Researcher: The target is a STAS/SEC14 domain-containing protein from Cytophagales, and the binder is a 71-residue minibinder.
Target sequence: MEQVFRNDYLKIEVDQQSSIFYWEWSKETYRMSEEDFLSYSNKILGFVLQYSCKYGVENAIDFRFIISPDIQKMIAQQVIEKGRGRFKRLAHVVSSDFVSKLSVEQLWKEYERYNFQEKYFSDVEEAMTWVLEEQ
Starting binder, the first baseline: MDYREDAEKILSYVEEMVEELGESPILDFLLKEAEELVEIINNTDDEELQEELIGELNSINMFFFRSYLRQ

Folding the sequences together gives this model.
Amino acid sequence: MEQVFRNDYLKIEVDQQSSIFYWEWSKETYRMSEEDFLSYSNKILGFVLQYSCKYGVENAIDFRFIISPDIQKMIAQQVIEKGRGRFKRLAHVVSSDFVSKLSVEQLWKEYERYNFQEKYFSDVEEAMTWVLEEQ
Amino acid sequence: MDYREDAEKILSYVEEMVEELGESPILDFLLKEAEELVEIINNTDDEELQEELIGELNSINMFFFRSYLRQ
């Protein structure tokens, strides 16, 4: 993977051969402002559009910024909508405890029915394997 | 760092998102999980546990965020 951006809050890497767009949040995100989060969300979008990767992998294990509902709506309207449909598969890497919560079979089956292009993992390599299996 | 204050803030955000997203089994389950995590954080003095559970709460808030994007 080639590193295309890095600071205390966010690292972005791209594997152009595998067509994977990877971003990772750090624990320092606790210190971000709402303006910072909007700025980095737009930066991620800019690179997503620039590299046009088929697959996305977000590592949010250490993400600590507390997103308010107002910021969630703003990001959805201004950033995420422009990136919608850009990835054939999007994997989220989160804690194993959170993956366990999502794996309650009845509830998870209902969620998967609506979101078969996204999946949650507790391991980055497993997430990478899954997005590449789309081929 | 005031983990109890952060926990209550996250819970209030999750509650607001539930009202906006409408009911679903997975979202109702995660709201209940968030309530339980806040209870634990409020009743322990173990800062390492509080920090870990704040991470779990934030993961729940992020899940509601992603669910909102799907509307």
């Amino acid at each position: 993977m080639e590193q295309v951006f890095r600071n205390d809050y966010l690292k972005i890497e791209v594997d152009q051969q595998s067509s994977i767009f990877y971003w990772e949040w750090s624990k320092e995100t606790y210190r971000m402002s709402e303006e910072d989060f909007l700025s980095y969300s737009n930066k991620i979008l800019g690179f997503v559009l620039q590299y046009s990767c088929k697959y996305g992998v977000e590592n949010a294990i250490d993400f600590r910024f507390i997103i308010s509902p107002d910021i969630q709506k703003m990001i959805a309207q201004q950033v995420i909508e422009k990136g919608r449909g850009r990835f054939k598969r999007l994997a989220h890497v989160v804690s194993s405890d959170f993956v366990s919560k999502l794996s309650v079979e009845q509830l998870w089956k209902e969620y998967e029915r609506y979101n078969f292009q996204e999946k949650y993992f507790s391991d980055v390599e497993e997430a990478m394997t899954w997005v590449l299996e789309e081929q | 760092m005031d983990y109890r204050e952060d926990a209550e803030k996250i819970l209030s955000y999750v509650e607001e998102m539930v009202e906006e997203l409408g009911e679903s089994p997975i979202l109702d389950f995660l709201l209940k999980e968030a309530e339980e995590l806040v209870e634990i954080i409020n009743n322990t003095d173990d800062e390492e546990l509080q920090e870990e559970l704040i991470g779990e709460l934030n993961s729940i808030n992020m899940f509601f965020f992603r669910s909102y994007l799907r509307q």
The structures and binding outcomes we discuss are all computed, with no experiment behind them. First, N61H. N61 sits in the binder's third helix, where its side chain hydrogen-bonds to the target's Q72 and to the backbone of the target's I67. Does N61H weaken binding?

Modeller: No, it is predicted to strengthen it. H61 keeps both hydrogen bonds and also rests against the target's I66 and I67. The larger ring probably adds contact without giving up the polar ones. N61H joins the baseline.

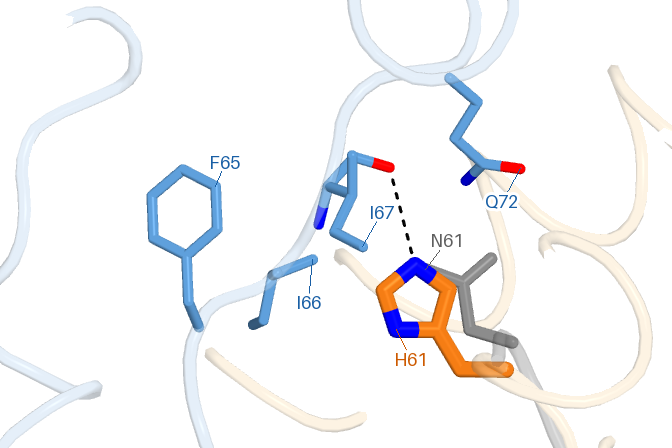
N61H in close-up, with the old side chain in gray, the new one in orange, and the target's F65, I66, I67 and Q72 in blue. In every panel, a dashed line is a polar contact in that particular model; the text goes by what most predictions agree on, which may be fewer bonds.

Researcher: Next, M62F + R66I, also in helix 3. M62 touches the target's F63. R66 forms a salt bridge with the target's E58, hydrogen-bonds to H92, and lies against H92 and Y120. Does binding to the target get worse or better with this variant?

Modeller: Better, most likely, on the model's prediction. F62 reaches the target's E58, A60 and F63, while I66 keeps only H92 and gives up the salt bridge. The larger aromatic ring may cover more surface, but the pair can't be separated here. Both mutations are carried forward.

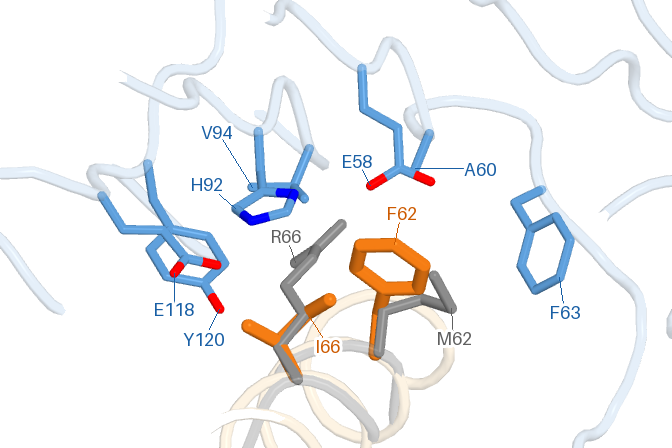
M62F and R66I beside the target's E58, A60, F63, H92, V94, E118 and Y120.

Researcher: Now I60M. I60 lies against the target's F98, on a target helix. Is the effect on affinity positive, negative, or null?

Modeller: Null, as predicted. M60 still covers F98. Both side chains are nonpolar and similar in size, which probably explains it. The baseline stays as it was.

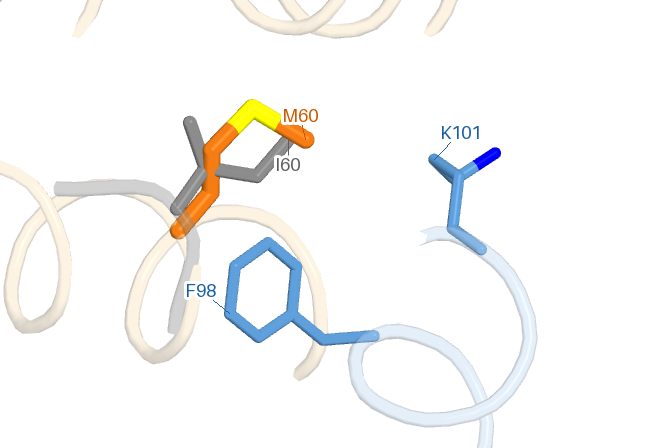
I60M beside the target's F98 and K101.

Researcher: What about E52L + I60M? E52 is near the target's D97, which has the same charge, and I60 is on F98 as before. Does this variant weaken the interaction between the binder and the target?

Modeller: No, the predicted interaction is essentially unaffected. L52 only grazes D97, and M60 touches F98 and K101. Leucine removes the like charge but gains little contact in return, which may be why nothing shifts. The baseline is unchanged.

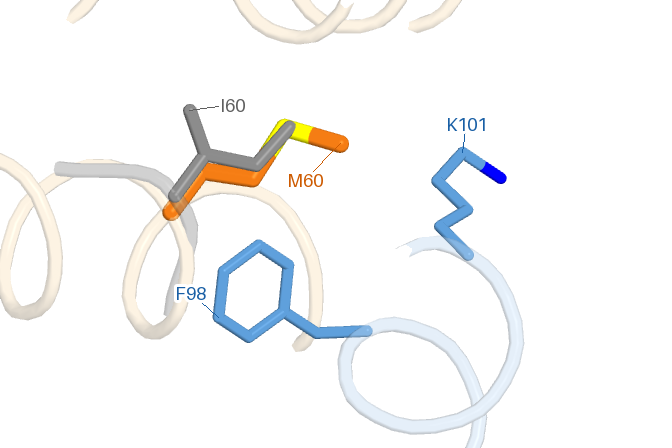
I60M, from the E52L + I60M variant, beside the target's F98 and K101.

Researcher: F62M puts the starting residue back at position 62, where F62 now touches the target's E58, A60 and F63. What's the likely effect?

Modeller: Likely no real change in predicted binding. M62 holds on to F63 but not to E58 or A60. Methionine is also nonpolar, which may be enough here. So the gain from M62F + R66I can't be pinned on M62F. F62 stays in the baseline.

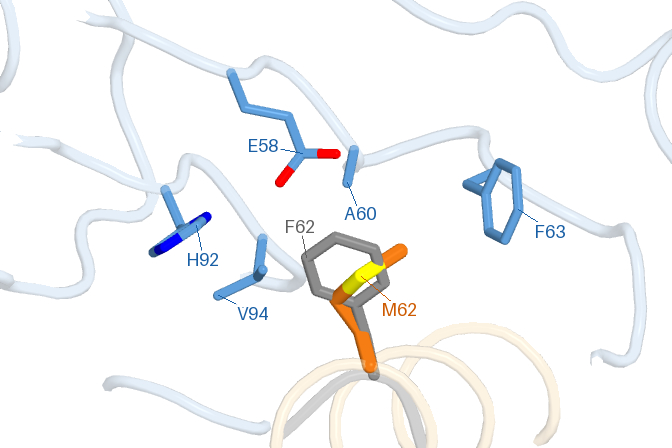
F62M beside the target's E58, A60, F63, H92 and V94.

Researcher: F63 of the binder, in helix 3, sits among the target's F98, W108, Y111 and Y120. I'm deciding whether to order the F63V variant. Does it bind better or worse than the baseline?

Modeller: Worse; predicted binding drops. V63 touches only Y120. Valine is smaller and not aromatic, so it probably leaves much of that aromatic cluster uncovered. The salt bridge from the binder's E33 to the target's K101 also disappears. F63 is kept.

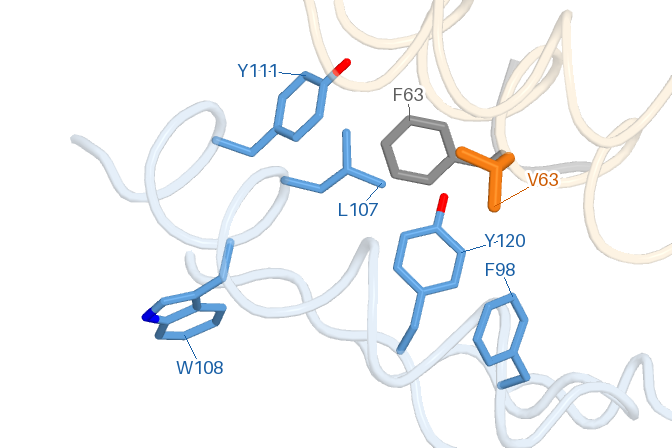
F63V beside the target's F98, L107, W108, Y111 and Y120.

Researcher: Take E56D + S59W. E56 forms a salt bridge with the target's K101 and touches D97 and F98. S59 hydrogen-bonds to the backbone of the target's S95 and lies on F98. Does the pair weaken binding?

Modeller: Yes, and by a wide margin in the prediction. D56 only skims D97 and loses the K101 salt bridge. W59 touches V94 and F98 but loses the hydrogen bond. Aspartate's shorter side chain may explain the lost bridge, though this variant can't say which mutation does the damage. Neither is adopted.

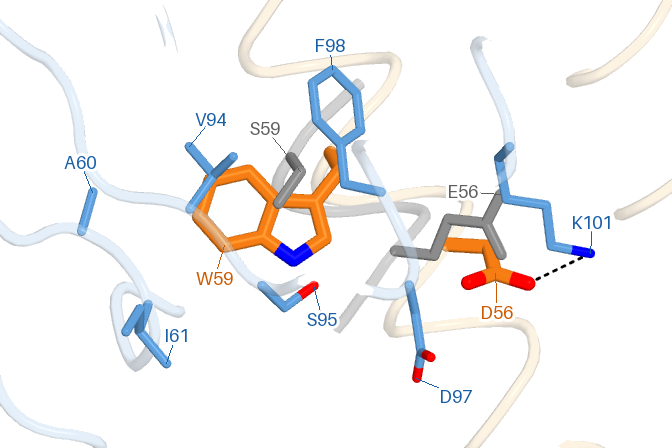
E56D and S59W beside the target's A60, I61, V94, S95, D97, F98 and K101.

Researcher: Then S59W alone, with E56 left in place. Can you tell me whether binding gets worse or better?

Modeller: Worse, most likely, and again the predicted loss is large. So S59W is enough for a big loss by itself, while any share from E56D stays unknown. The contacts don't explain it: W59 touches A60, I61, V94, S95 and F98 of the target and hydrogen-bonds to S95. Tryptophan may simply be too bulky where a small serine sat. S59 remains.

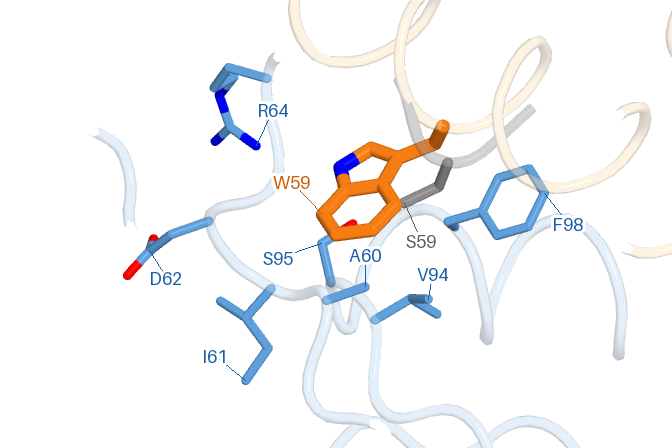
S59W beside the target's A60, I61, D62, R64, V94, S95 and F98.

Researcher: E52K + I66Q reverses the charge near the target's D97 and puts a polar side chain at 66, where I66 touches H92. Is the effect on affinity positive, negative, or null?

Modeller: Null, by prediction. K52 forms a salt bridge with D97, as opposite charges allow, and Q66 touches H92 and Y120. Elsewhere, the binder's R70 loses a hydrogen bond to the target's N115, which may offset some of that. The baseline holds.

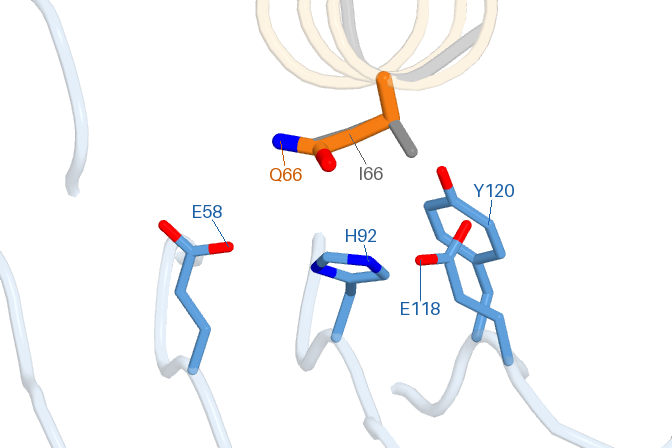
I66Q, from the E52K + I66Q variant, beside the target's E58, H92, E118 and Y120.

Researcher: Now E16P + L37E, outside helix 3. E16, in helix 1, rests on the target's P69; L37, in helix 2, just brushes K101. Does this variant weaken the interaction?

Modeller: No, the interaction is predicted to be essentially unaffected. P16 has no lasting contact with the target, while E37 forms a salt bridge with K101. The binder's E20 loses its salt bridge to the target's K73, so gains and losses may cancel. Neither mutation is carried forward.

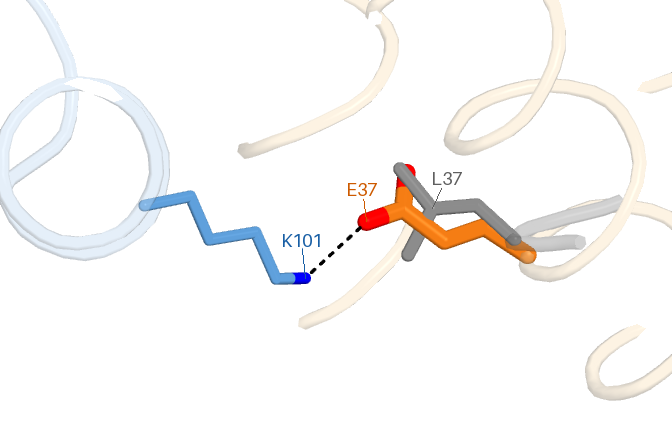
L37E, from the E16P + L37E variant, beside the target's K101.

Researcher: Back in helix 3, I54F + N58H. I54 only just meets the target's R64, and N58 lies against the same residue. What's the likely effect?

Modeller: Likely a gain in predicted binding. F54 now lies against R64. H58 touches F63 and R64 and hydrogen-bonds to the backbone of F63 and F65. Two larger, ringed side chains probably cover more of this target loop, but their shares can't be told apart. Both enter the baseline.

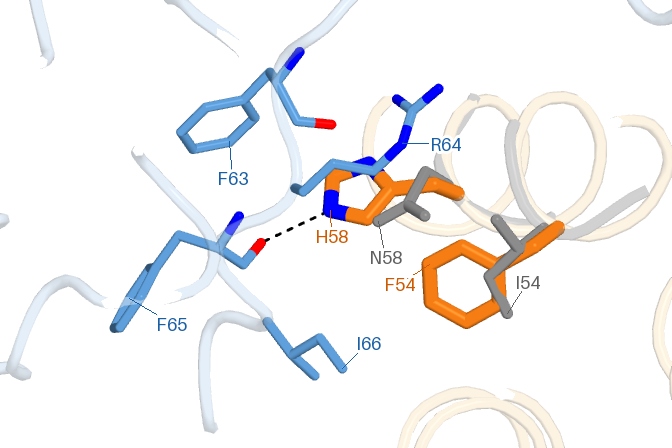
I54F and N58H beside the target's F63, R64, F65 and I66.

Researcher: F63Y + R70P. F63 still faces F98, W108, Y111 and Y120. R70, near the end of helix 3, forms a salt bridge with the target's E118 and hydrogen-bonds to Y111 and N115. Is this variant better or worse than the baseline?

Modeller: Worse; predicted binding drops. Y63 keeps F98, Y111 and Y120 but not W108. P70 touches only Q72, and being uncharged it can't replace the salt bridge. That loss is a plausible cause, though the two mutations aren't separated. The baseline stands.

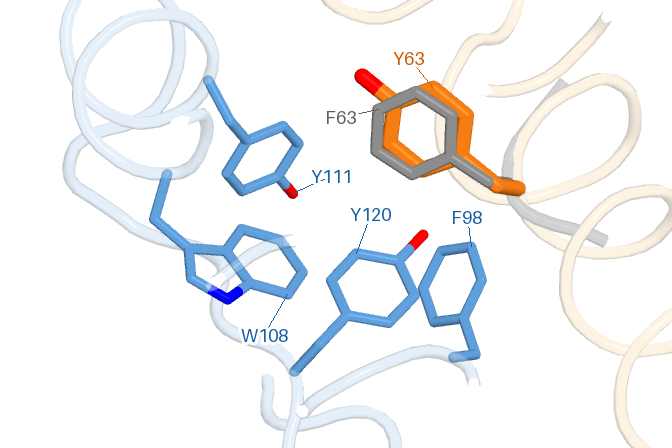
F63Y, from the F63Y + R70P variant, beside the target's F98, W108, Y111 and Y120.

Researcher: E20G + F62Y. E20, in helix 1, forms a salt bridge with the target's K73. F62 now touches E58, A60, F63, H92 and V94. Does the pair weaken binding?

Modeller: Yes, the prediction says it does. G20 has no side chain to reach K73. Y62 hydrogen-bonds to E58 and touches A60, F63 and I67, but leaves H92 and V94. The lost charge pair may contribute, though neither mutation is tested alone. Both are dropped.

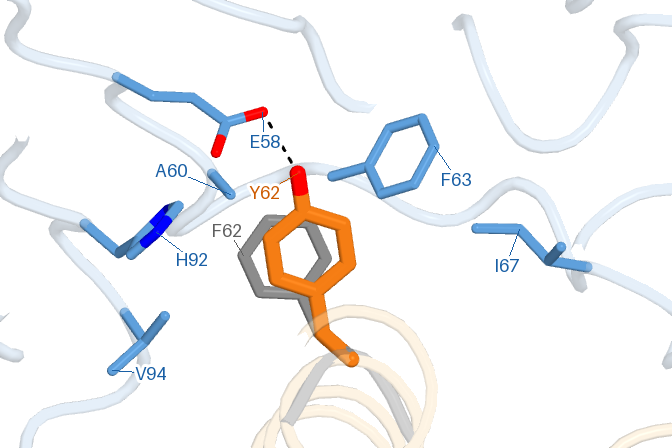
F62Y, from the E20G + F62Y variant, beside the target's E58, A60, F63, I67, H92 and V94.

Researcher: I66R restores the starting arginine, replacing an isoleucine that touches H92. Does binding get worse or better?

Modeller: Most likely neither, on the prediction. R66 regains the salt bridge with the target's E58 and still touches H92. That charge pairing may make up for the lost nonpolar side chain. I66 stays.

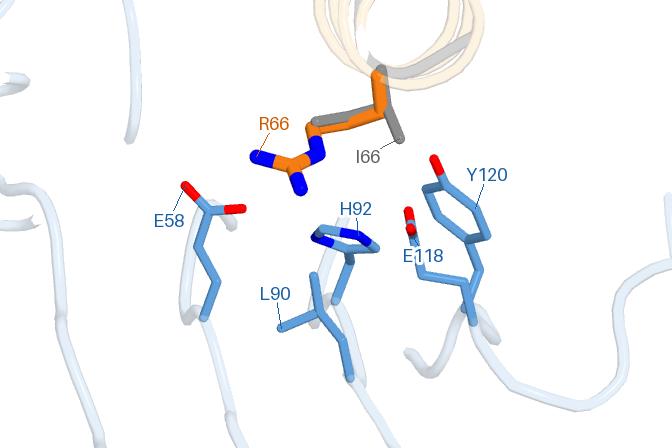
I66R beside the target's E58, L90, H92, E118 and Y120.

Researcher: L69W + R70S. L69 lies on the target's I75 and A76, and its backbone hydrogen-bonds to R84. R70 has its salt bridge with E118. Is the effect on affinity positive, negative, or null?

Modeller: Negative, and strongly so in the prediction. W69 shifts to Q72 and K73, losing its earlier contacts. S70 touches E81 and hydrogen-bonds to R84, but uncharged serine can't keep the E118 salt bridge. That may be part of the loss; the split is unknown. The baseline doesn't change.

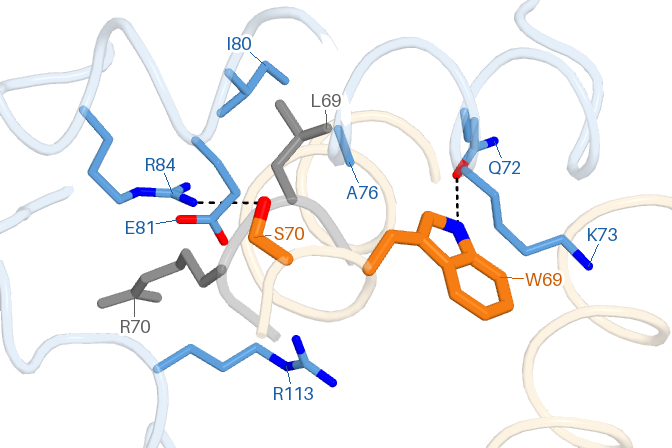
L69W and R70S beside the target's Q72, K73, A76, I80, E81, R84 and R113.

Researcher: F65Y + I66V. F65 lies against the target's F37, I67, Q72 and I75, and I66 is on H92. Does this variant weaken the interaction?

Modeller: No, the predicted interaction is about the same. Y65 keeps all four contacts, and V66 touches H92 and Y120. Both swaps are modest in size, which fits the flat result. Neither is adopted.

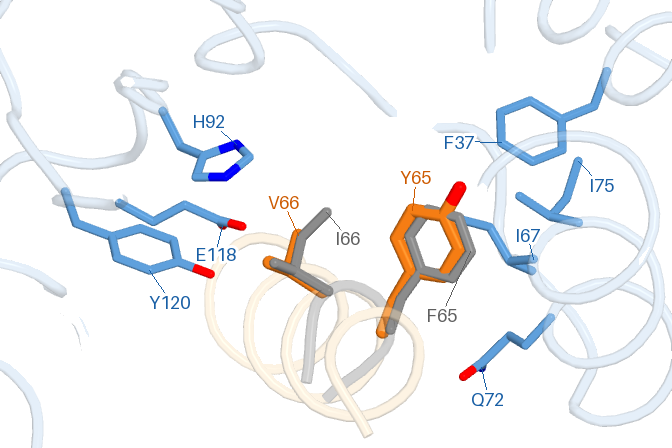
F65Y and I66V beside the target's F37, I67, Q72, I75, H92, E118 and Y120.

Researcher: Which design is the overall best, then?

Modeller: The current baseline, which carries I54F, N58H, N61H, M62F and R66I. It is predicted to bind far better than the starting design.
Final binder: MDYREDAEKILSYVEEMVEELGESPILDFLLKEAEELVEIINNTDDEELQEELFGELHSIHFFFFISYLRQ

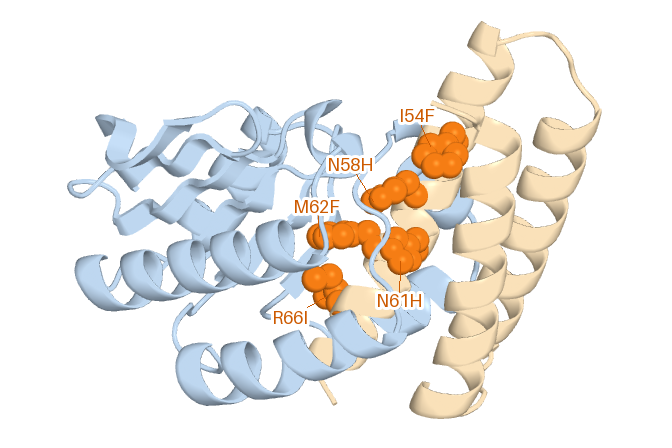
The whole final complex, with the target in pale blue, the binder in pale orange, and the side chains that differ from the start as orange spheres.

Researcher: What does this target want from a binder?

Modeller: The predictions favor a third helix that carries most of the interface. Position 63 needs a large aromatic side chain against F98, W108, Y111 and Y120: valine alone costs binding, and tyrosine was tried only alongside R70P. Position 59 should stay small, since tryptophan alone brings a large predicted loss.

Along the target's loop from F63 to I67, histidine at 61 helps by itself, while phenylalanine at 54 and histidine at 58 help as a pair. At 70, a positive charge facing E118 looks worth keeping, although both replacements came with a second mutation. The same caution covers L69, which was changed only together with R70.

Other positions are more forgiving. Phenylalanine and methionine perform alike at 62, and isoleucine and arginine at 66. Methionine is tolerated at 60, and position 52 accepts leucine or lysine in the pairs tried. E20's salt bridge with K73 is less certain: E20G + F62Y is worse, yet E16P + L37E loses that bridge with no predicted change.

What to avoid, then, is bulk at 59, a small side chain at 63 and, more tentatively, losing the charge at 70. A new contact or salt bridge doesn't guarantee a gain: W59 makes plenty of contacts and still fares far worse.